# Designing a minibinder for a RelE/StbE family toxin

The target is a bacterial mRNA interferase of the RelE/StbE family, the toxin of a type II toxin-antitoxin system.

Target sequence: MKPKAITFDSVFEKHWHKYLKGLTGKQKEHLRERLAIFKEDAFDKRLKTHRLKGNLKEYYAFSISYSDRIVFKIIEEEVVYFVEIGDHDVCY

The site spans helices, strands and loops. It includes hydrophobic target residues (I6, F8, F12, W16, L35, F82) and charged ones (E13, R32, K39, E76, E78).

The binder is a helical protein of 89 residues that meets the target through its third and fourth helices.

Starting design: SEELEEEIEELKKELIELLKEGLKLIKDEKAKKKARKEAKKAIKSGSAEAKSRAARDMAKLIKGKDKKKYIEKLGPLQYPQMILLIDSN

Predicted structure:
Amino acid sequence: MKPKAITFDSVFEKHWHKYLKGLTGKQKEHLRERLAIFKEDAFDKRLKTHRLKGNLKEYYAFSISYSDRIVFKIIEEEVVYFVEIGDHDVCY
Amino acid sequence: SEELEEEIEELKKELIELLKEGLKLIKDEKAKKKARKEAKKAIKSGSAEAKSRAARDMAKLIKGKDKKKYIEKLGPLQYPQMILLIDSN
Repeated sequence: MKPKAITFDSVFEKHWHKYLKGLTGKQKEHLRERLAIFKEDAFDKRLKTHRLKGNLKEYYAFSISYSDRIVFKIIEEEVVYFVEIGDHDVCY
Repeated sequence: SEELEEEIEELKKELIELLKEGLKLIKDEKAKKKARKEAKKAIKSGSAEAKSRAARDMAKLIKGKDKKKYIEKLGPLQYPQMILLIDSN
């Protein structure tokens, strides 16, 4: 699924800014590559995109590093809404 | 880099136009008046982030399939902003 649009709210925007501050140049480069893959296909096998469980069953997550992911939901048909970024403890 | 500054300025122009479009789509007159005030503040700020937040707030006030169309215009403007922040060093 190729997203028609990727959007987010103020909560994600704040967490995005904070997350970027902790990255090296190499980590930023890797993050950019992960997002480029996502923009072409949200379910690309390299991203390990999966649906969350329990109370979060309307959400998905894809890997942006060994320990970190972005949590998103799909609204309407092909609009992606980013909701969280971080490690397991932050996202779940 | 110097090219990123030009992209940011173009992004700001596009966000201003989207704010103007969004105001036309809000049917509730009380909500429209408030949204107009917030849009003016965001435009005066000079900040792409402030404009983007105002546009997202405005999307919450738009109903029906106008909302979907508005979000489809907004999303392409927000993603480049995310990417540009990665490159802001």

All structures and binding effects here come from computation rather than experiment. Each round makes substitutions in the best design so far. Target residues are always marked as such, and all others belong to the binder.

## Round 1: E29K + M82L + L85D

In helix 4, M82 rests against target F8, F12, W16 and F82, and L85 against target W16 and H17. E29, in helix 2, has no lasting contact. Are these substitutions predicted to let the binder engage the target more strongly?

Result: Yes, more strongly, and all three are carried forward. L82 stays among the aromatic rings, while D85 adds a hydrogen bond to target W16. A polar side chain may suit the ring nitrogens of target W16 and H17, though the credit cannot be divided among the substitutions.

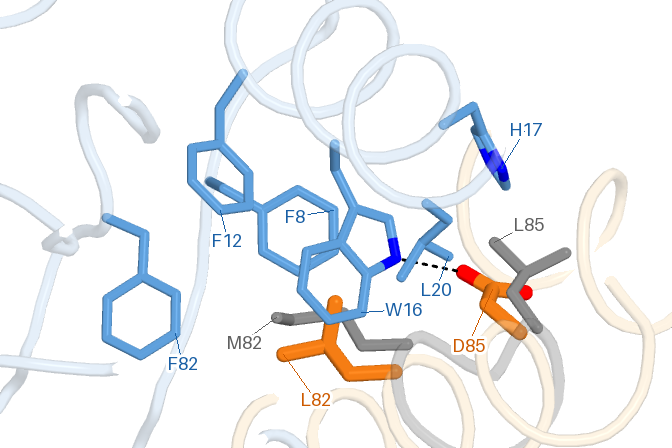
M82L + L85D near target F8, W16, H17 and F82, with old side chains gray, new ones orange and target residues blue. Only one of the repeated predictions is pictured each time, with dashes for its possible hydrogen bonds; only those that persist from model to model count as bonds in the text.

## Round 2: L15F + P76I

L15, in helix 1, makes no steady contact, and P76, in helix 4, only grazes target K4. Does this variant represent an improvement in predicted binding?

Result: Yes, a large improvement, and both substitutions stay. I76 settles against target A5, and K68 gains a salt bridge to target E76. Replacing proline may steady the helix while adding hydrophobic contact. F15 stays off the interface but could contribute through the fold.

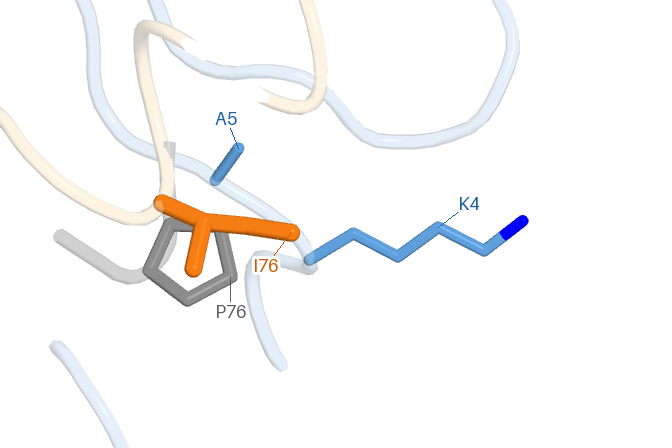
P76I beside target K4 and A5.

## Round 3: R56N + G75F

R56, in helix 3, touches target D9 and forms a salt bridge with target E13. G75, in helix 4, shares a backbone hydrogen bond with target I6. Is any binding benefit expected?

Result: None. The pair is a large predicted liability and is dropped. N56 hydrogen-bonds to target T7 and F8 but has no salt bridge. F75 presses against target K4, A5, I6 and K39, and K68 loses its bridge to target E76. The lost charge pairs, or bulk where the backbones meet, may be responsible.

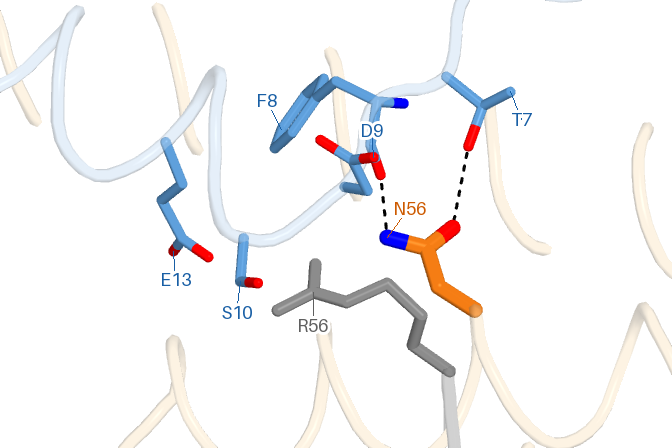
R56N near target T7, F8, D9 and E13.

## Round 4: R53M + I76W + Q78V

R53, in helix 3, brushes target E13, and I76 lies on target A5. Q78, in helix 4, hydrogen-bonds to target T7 and the backbone of target F8. Could you order this variant without expecting to lose binding?

Result: No, predicted binding drops sharply. M53 touches target S10, and W76 contacts target K39 instead of target A5. V78 still meets target F8, but its side chain cannot form hydrogen bonds, a plausible part of the loss.

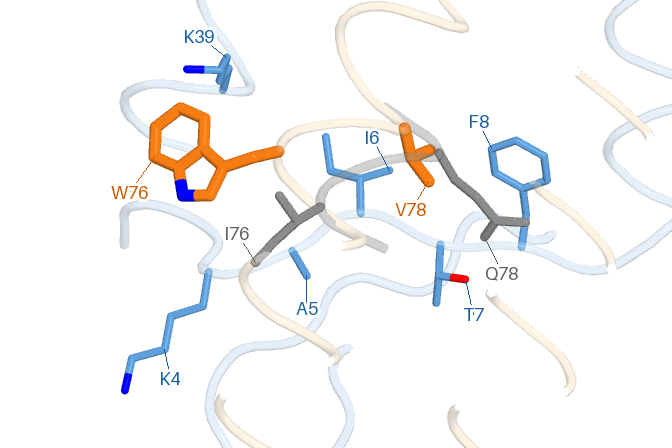
Q78V + I76W near target A5, T7, F8 and K39.

## Round 5: R53K + Y79G + L82Y

Y79, in helix 4, leans on target I6 and K39 and hydrogen-bonds to the backbone of target L35. L82 sits in the target's aromatic cluster, and R53 skims target E13. Is this variant a stronger or weaker predicted binder than the best design so far?

Result: Much weaker. No reliable bound structure emerges, so new contacts are unknown. Glycine removes the whole side chain at 79 and may loosen the helix, while tyrosine may be too large at 82.

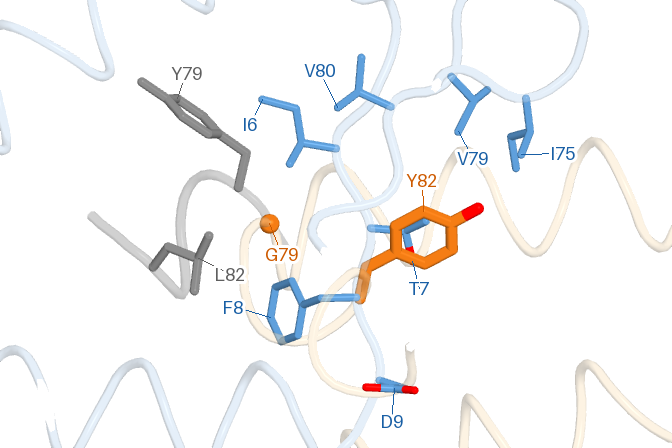
L82Y + Y79G laid onto the earlier design's pose, with target I6, T7, F8 and I75.

## Round 6: L82V + D85M

L82 contacts target F8, F12, W16 and F82, and D85 hydrogen-bonds to target W16 and H17. Will these substitutions let the modelled binder engage more strongly?

Result: No, less strongly. V82 reaches target F8 and W16 but misses target F12 and F82. M85 lies against target W16 and H17 without hydrogen bonds. Poorer filling of the cluster, lost polar contacts, or both could explain the decline.

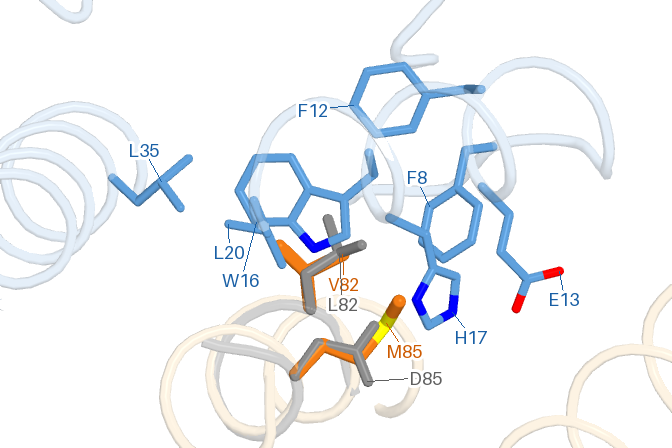
L82V + D85M near target F8, F12, W16 and H17.

## Round 7: R56M + Q78N + L82D

R56 pairs with target E13, Q78 hydrogen-bonds to target T7 and F8, and L82 nestles among the target's aromatic rings. Does this variant improve computed binding?

Result: No, it is a large regression, and the binder cannot be placed with confidence. Burying a carboxylate among aromatic rings is probably costly, and methionine at 56 cannot keep the salt bridge.

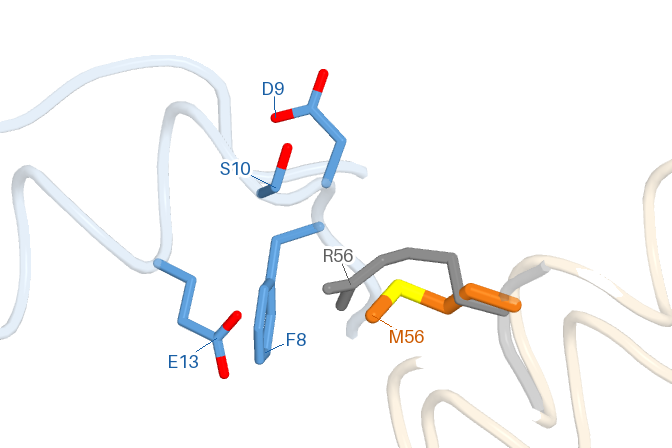
R56M laid onto the earlier design's pose, near target F8, D9, S10 and E13.

## Round 8: K69E + E72R

Both positions lie in helix 4. K69 has no stable contact, while E72 touches target V79 and sits near the like charge of target E77. Is there any predicted binding benefit?

Result: Yes, a predicted benefit, and both substitutions are kept. R72 retains the contact with target V79 and forms a salt bridge with target E78, while E69 stays off the interface. Removing a negative charge beside this acidic stretch of the target probably helps.

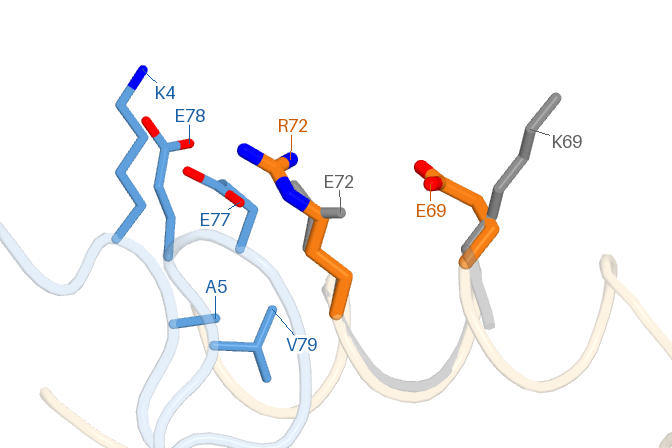
E72R + K69E with target E77, E78 and V79.

## Round 9: E49T + Y79Q

E49, in helix 3, lightly touches target E13 and H17. Y79 contacts target I6 and K39 and bonds to the backbone of target L35. Could you order this variant expecting binding to hold?

Result: No, binding is predicted to fall steeply. T49 remains peripheral. Q79 still meets target I6 and K39 but loses the hydrogen bond, and L82 slips off target F12. The reach and ring of tyrosine seem the likelier loss.

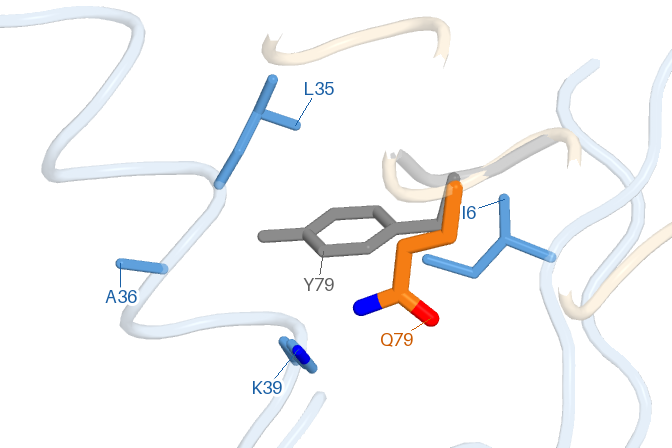
Y79Q among target I6, L35, A36 and K39.

## Round 10: Y70F + R72L

Y70, in helix 4, has no regular target partner. R72 pairs with target E78 and touches target V79. Is this variant predicted to bind more strongly or more weakly?

Result: Neither. It is about on par with the best design so far, which keeps Y70 and R72. F70 makes no steady contact, and L72 only skims target K4, A5 and V79. The salt bridge appears dispensable, suggesting that round 8 owed more to relieving repulsion.

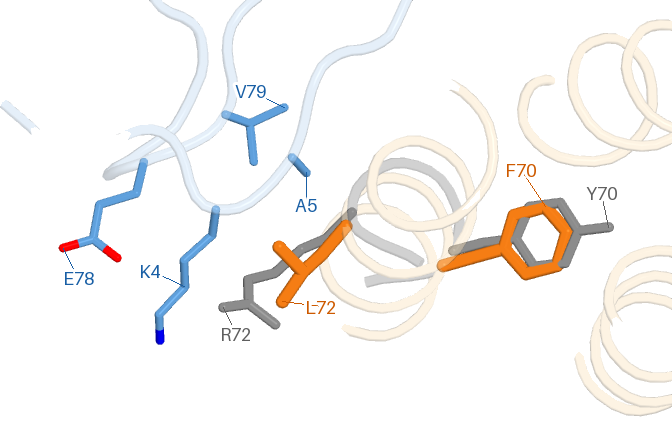
R72L + Y70F with target K4, A5, E78 and V79.

## Round 11: E6K + R53K + Y79E

E6, in helix 1, is off the interface. R53 now forms a salt bridge with target E13, and Y79 engages target I6, L35 and K39. Are these substitutions expected to strengthen engagement?

Result: No, predicted engagement is far weaker, with no dependable bound arrangement. Glutamate is probably a poor replacement for tyrosine's ring and hydroxyl, although lysine at 53 may also contribute.

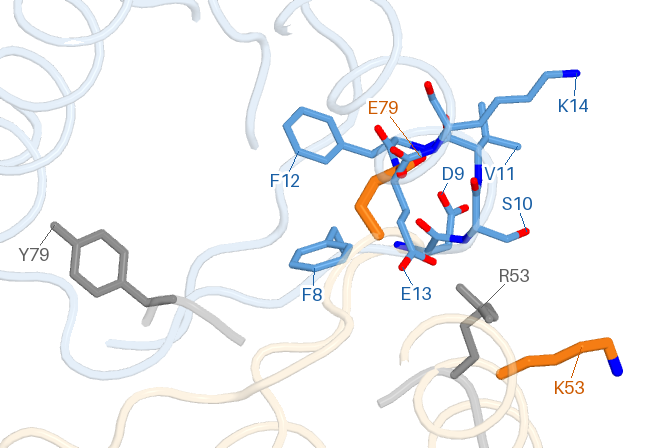
Y79E + R53K laid onto the earlier design's pose, with target F8, S10, F12 and E13.

## Round 12: E49I + L74S + N89S

E49 grazes target E13 and H17, and L74, in helix 4, grazes target T7. The backbone of the terminal residue, N89, hydrogen-bonds to target K28. Does this variant represent a predicted improvement?

Result: No, a large regression. I49 stays marginal, S74 loses touch, and S89 adds contacts with target L20 and K28. These local changes do not readily explain the result. Serine may destabilize helix 4, which would fit L82 losing target F12.

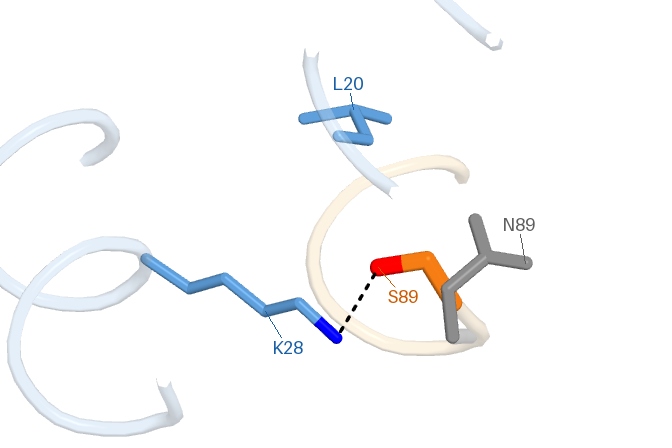
N89S beside target L20 and K28.

## Round 13: E49V + Y70F + Y79E

E49 is barely within reach of target E13 and H17, Y70 has no steady contact, and Y79 meets target I6, L35 and K39. Is any binding benefit predicted?

Result: None. The combination is a major liability, and its position on the target is uncertain. Since Y70F was tolerated in round 10, suspicion falls again on Y79E, without clearing E49V.

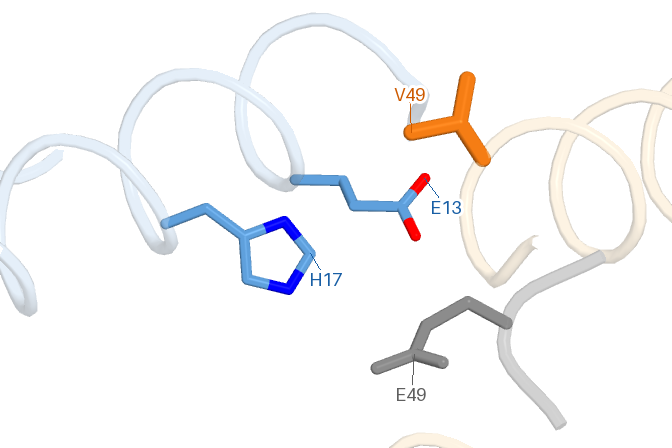
E49V laid onto the earlier design's pose, near target E13 and H17.

## Round 14: Y79F + L82K

Y79 hydrogen-bonds to the backbone of target L35, and L82 lies against target F8, F12, W16 and F82. Could you order this pair without a predicted loss of binding?

Result: No, binding is expected to drop greatly, and no trustworthy complex is obtained. Lysine would put a charge in the aromatic cluster, a likely penalty. Phenylalanine lacks tyrosine's hydroxyl, but that cost cannot be judged separately.

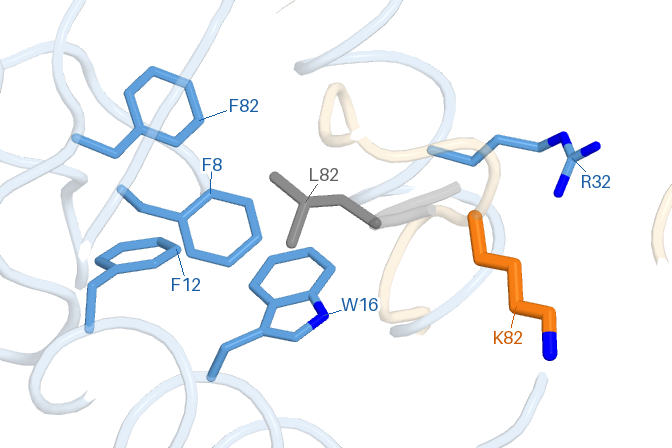
L82K laid onto the earlier design's pose, among target F8, F12, W16 and F82.

## Round 15: Q78N + N89F

Q78 hydrogen-bonds to target T7 and F8, and the backbone of N89 to target K28. Is this a stronger or weaker predicted binder than the best design so far?

Result: Much weaker, even though F89 gains contacts with target H17, L20 and K21. N78 bonds to the backbone of target I6 instead, and Y79 loses its hydrogen bond to target L35. The shorter amide may shift the polar network along helix 4.

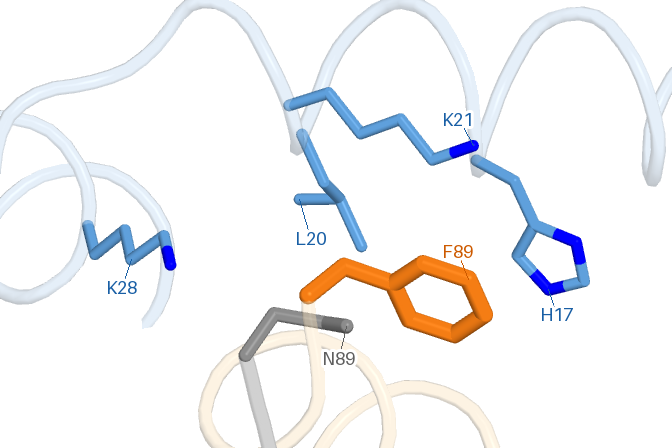
N89F near target H17, L20, K21 and K28.

## Round 16: R53H + I71F

R53 forms a salt bridge with target E13, while I71, in helix 4, brushes target T7 and I75. Will the modelled binder engage more strongly?

Result: No, far less strongly. H53 offers target E13 a hydrogen bond in place of the salt bridge, and F71 has no lasting contact. Histidine, mostly neutral, is probably a poorer partner for glutamate, and the larger ring at 71 might disturb the fold.

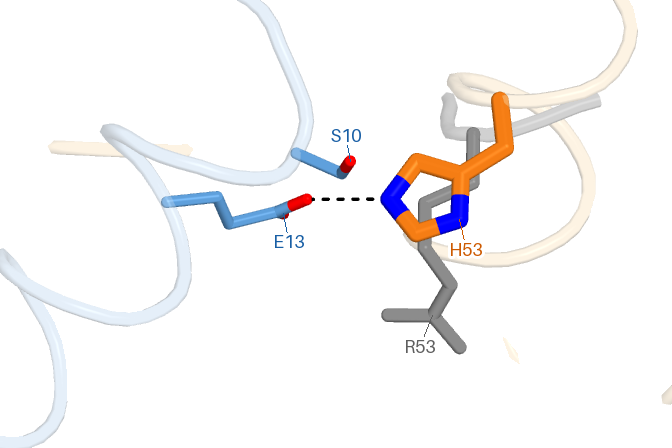
R53H beside target S10 and E13.

## Round 17: R56K + Q81G + D85L

R56 touches target D9 and S10 and pairs with target E13. Q81, in helix 4, skims target F8 and E13, and D85 hydrogen-bonds to target W16 and H17. Does this variant improve predicted binding?

Result: No, it is a large regression. K56 bonds to the backbone of target F8 but lacks the salt bridge, L85 keeps only nonpolar contact, and G75 loses its backbone bond to target I6. These polar losses, perhaps with a helix loosened by glycine, could account for it.

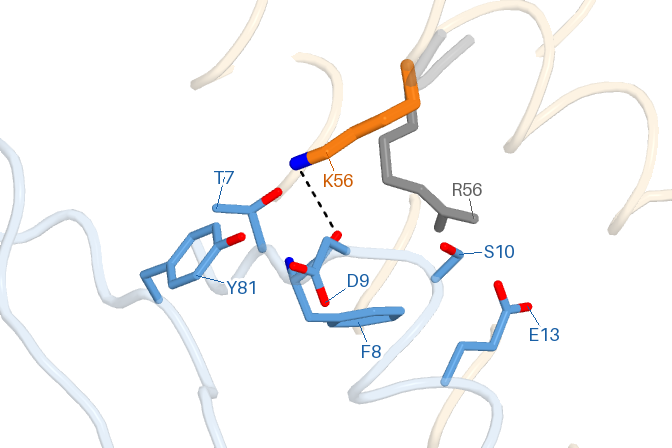
R56K near target F8, D9, S10 and E13.

## The final design

The best design overall comes from round 8 and carries L15F + E29K + K69E + E72R + P76I + M82L + L85D. It is predicted to bind far better than the start, and its interface is modelled with confidence.

Final design: SEELEEEIEELKKEFIELLKEGLKLIKDKKAKKKARKEAKKAIKSGSAEAKSRAARDMAKLIKGKDKKEYIRKLGILQYPQLILDIDSN

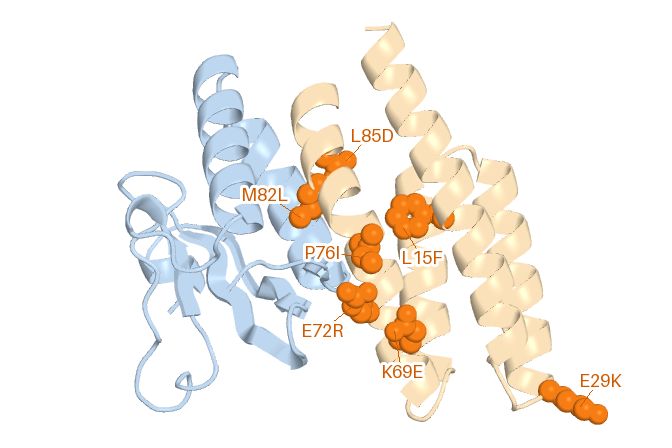
The whole final complex, with the target pale blue, the binder pale orange and side chains that differ from the start as orange spheres.

## What this target wants from a binder

Every round combines substitutions, so preferences at single positions are inferences.

The predictions favor an interface carried by helix 4. Leucine at 82 fills the cluster of target F8, F12, W16 and F82, tyrosine at 79 spans target I6, L35 and K39, and isoleucine at 76 covers target A5. Around these, they favor well-placed hydrogen bonds: glycine at 75 to the backbone of target I6, glutamine at 78 to target T7 and F8, and aspartate at 85 to target W16 and H17. I83 and I86 add hydrophobic contact and D87 pairs with target R32, though these positions are untested.

Near the target's acidic residues, the predictions favor arginine at 53 and 56, facing target E13, and a non-acidic residue at 72, where arginine and leucine fare similarly.

They disfavor charge, a bulky ring or a smaller side chain at 82, loss of the tyrosine at 79, bulk at 75, proline or tryptophan at 76, and trading the polar contacts at 78 and 85 for hydrophobic ones.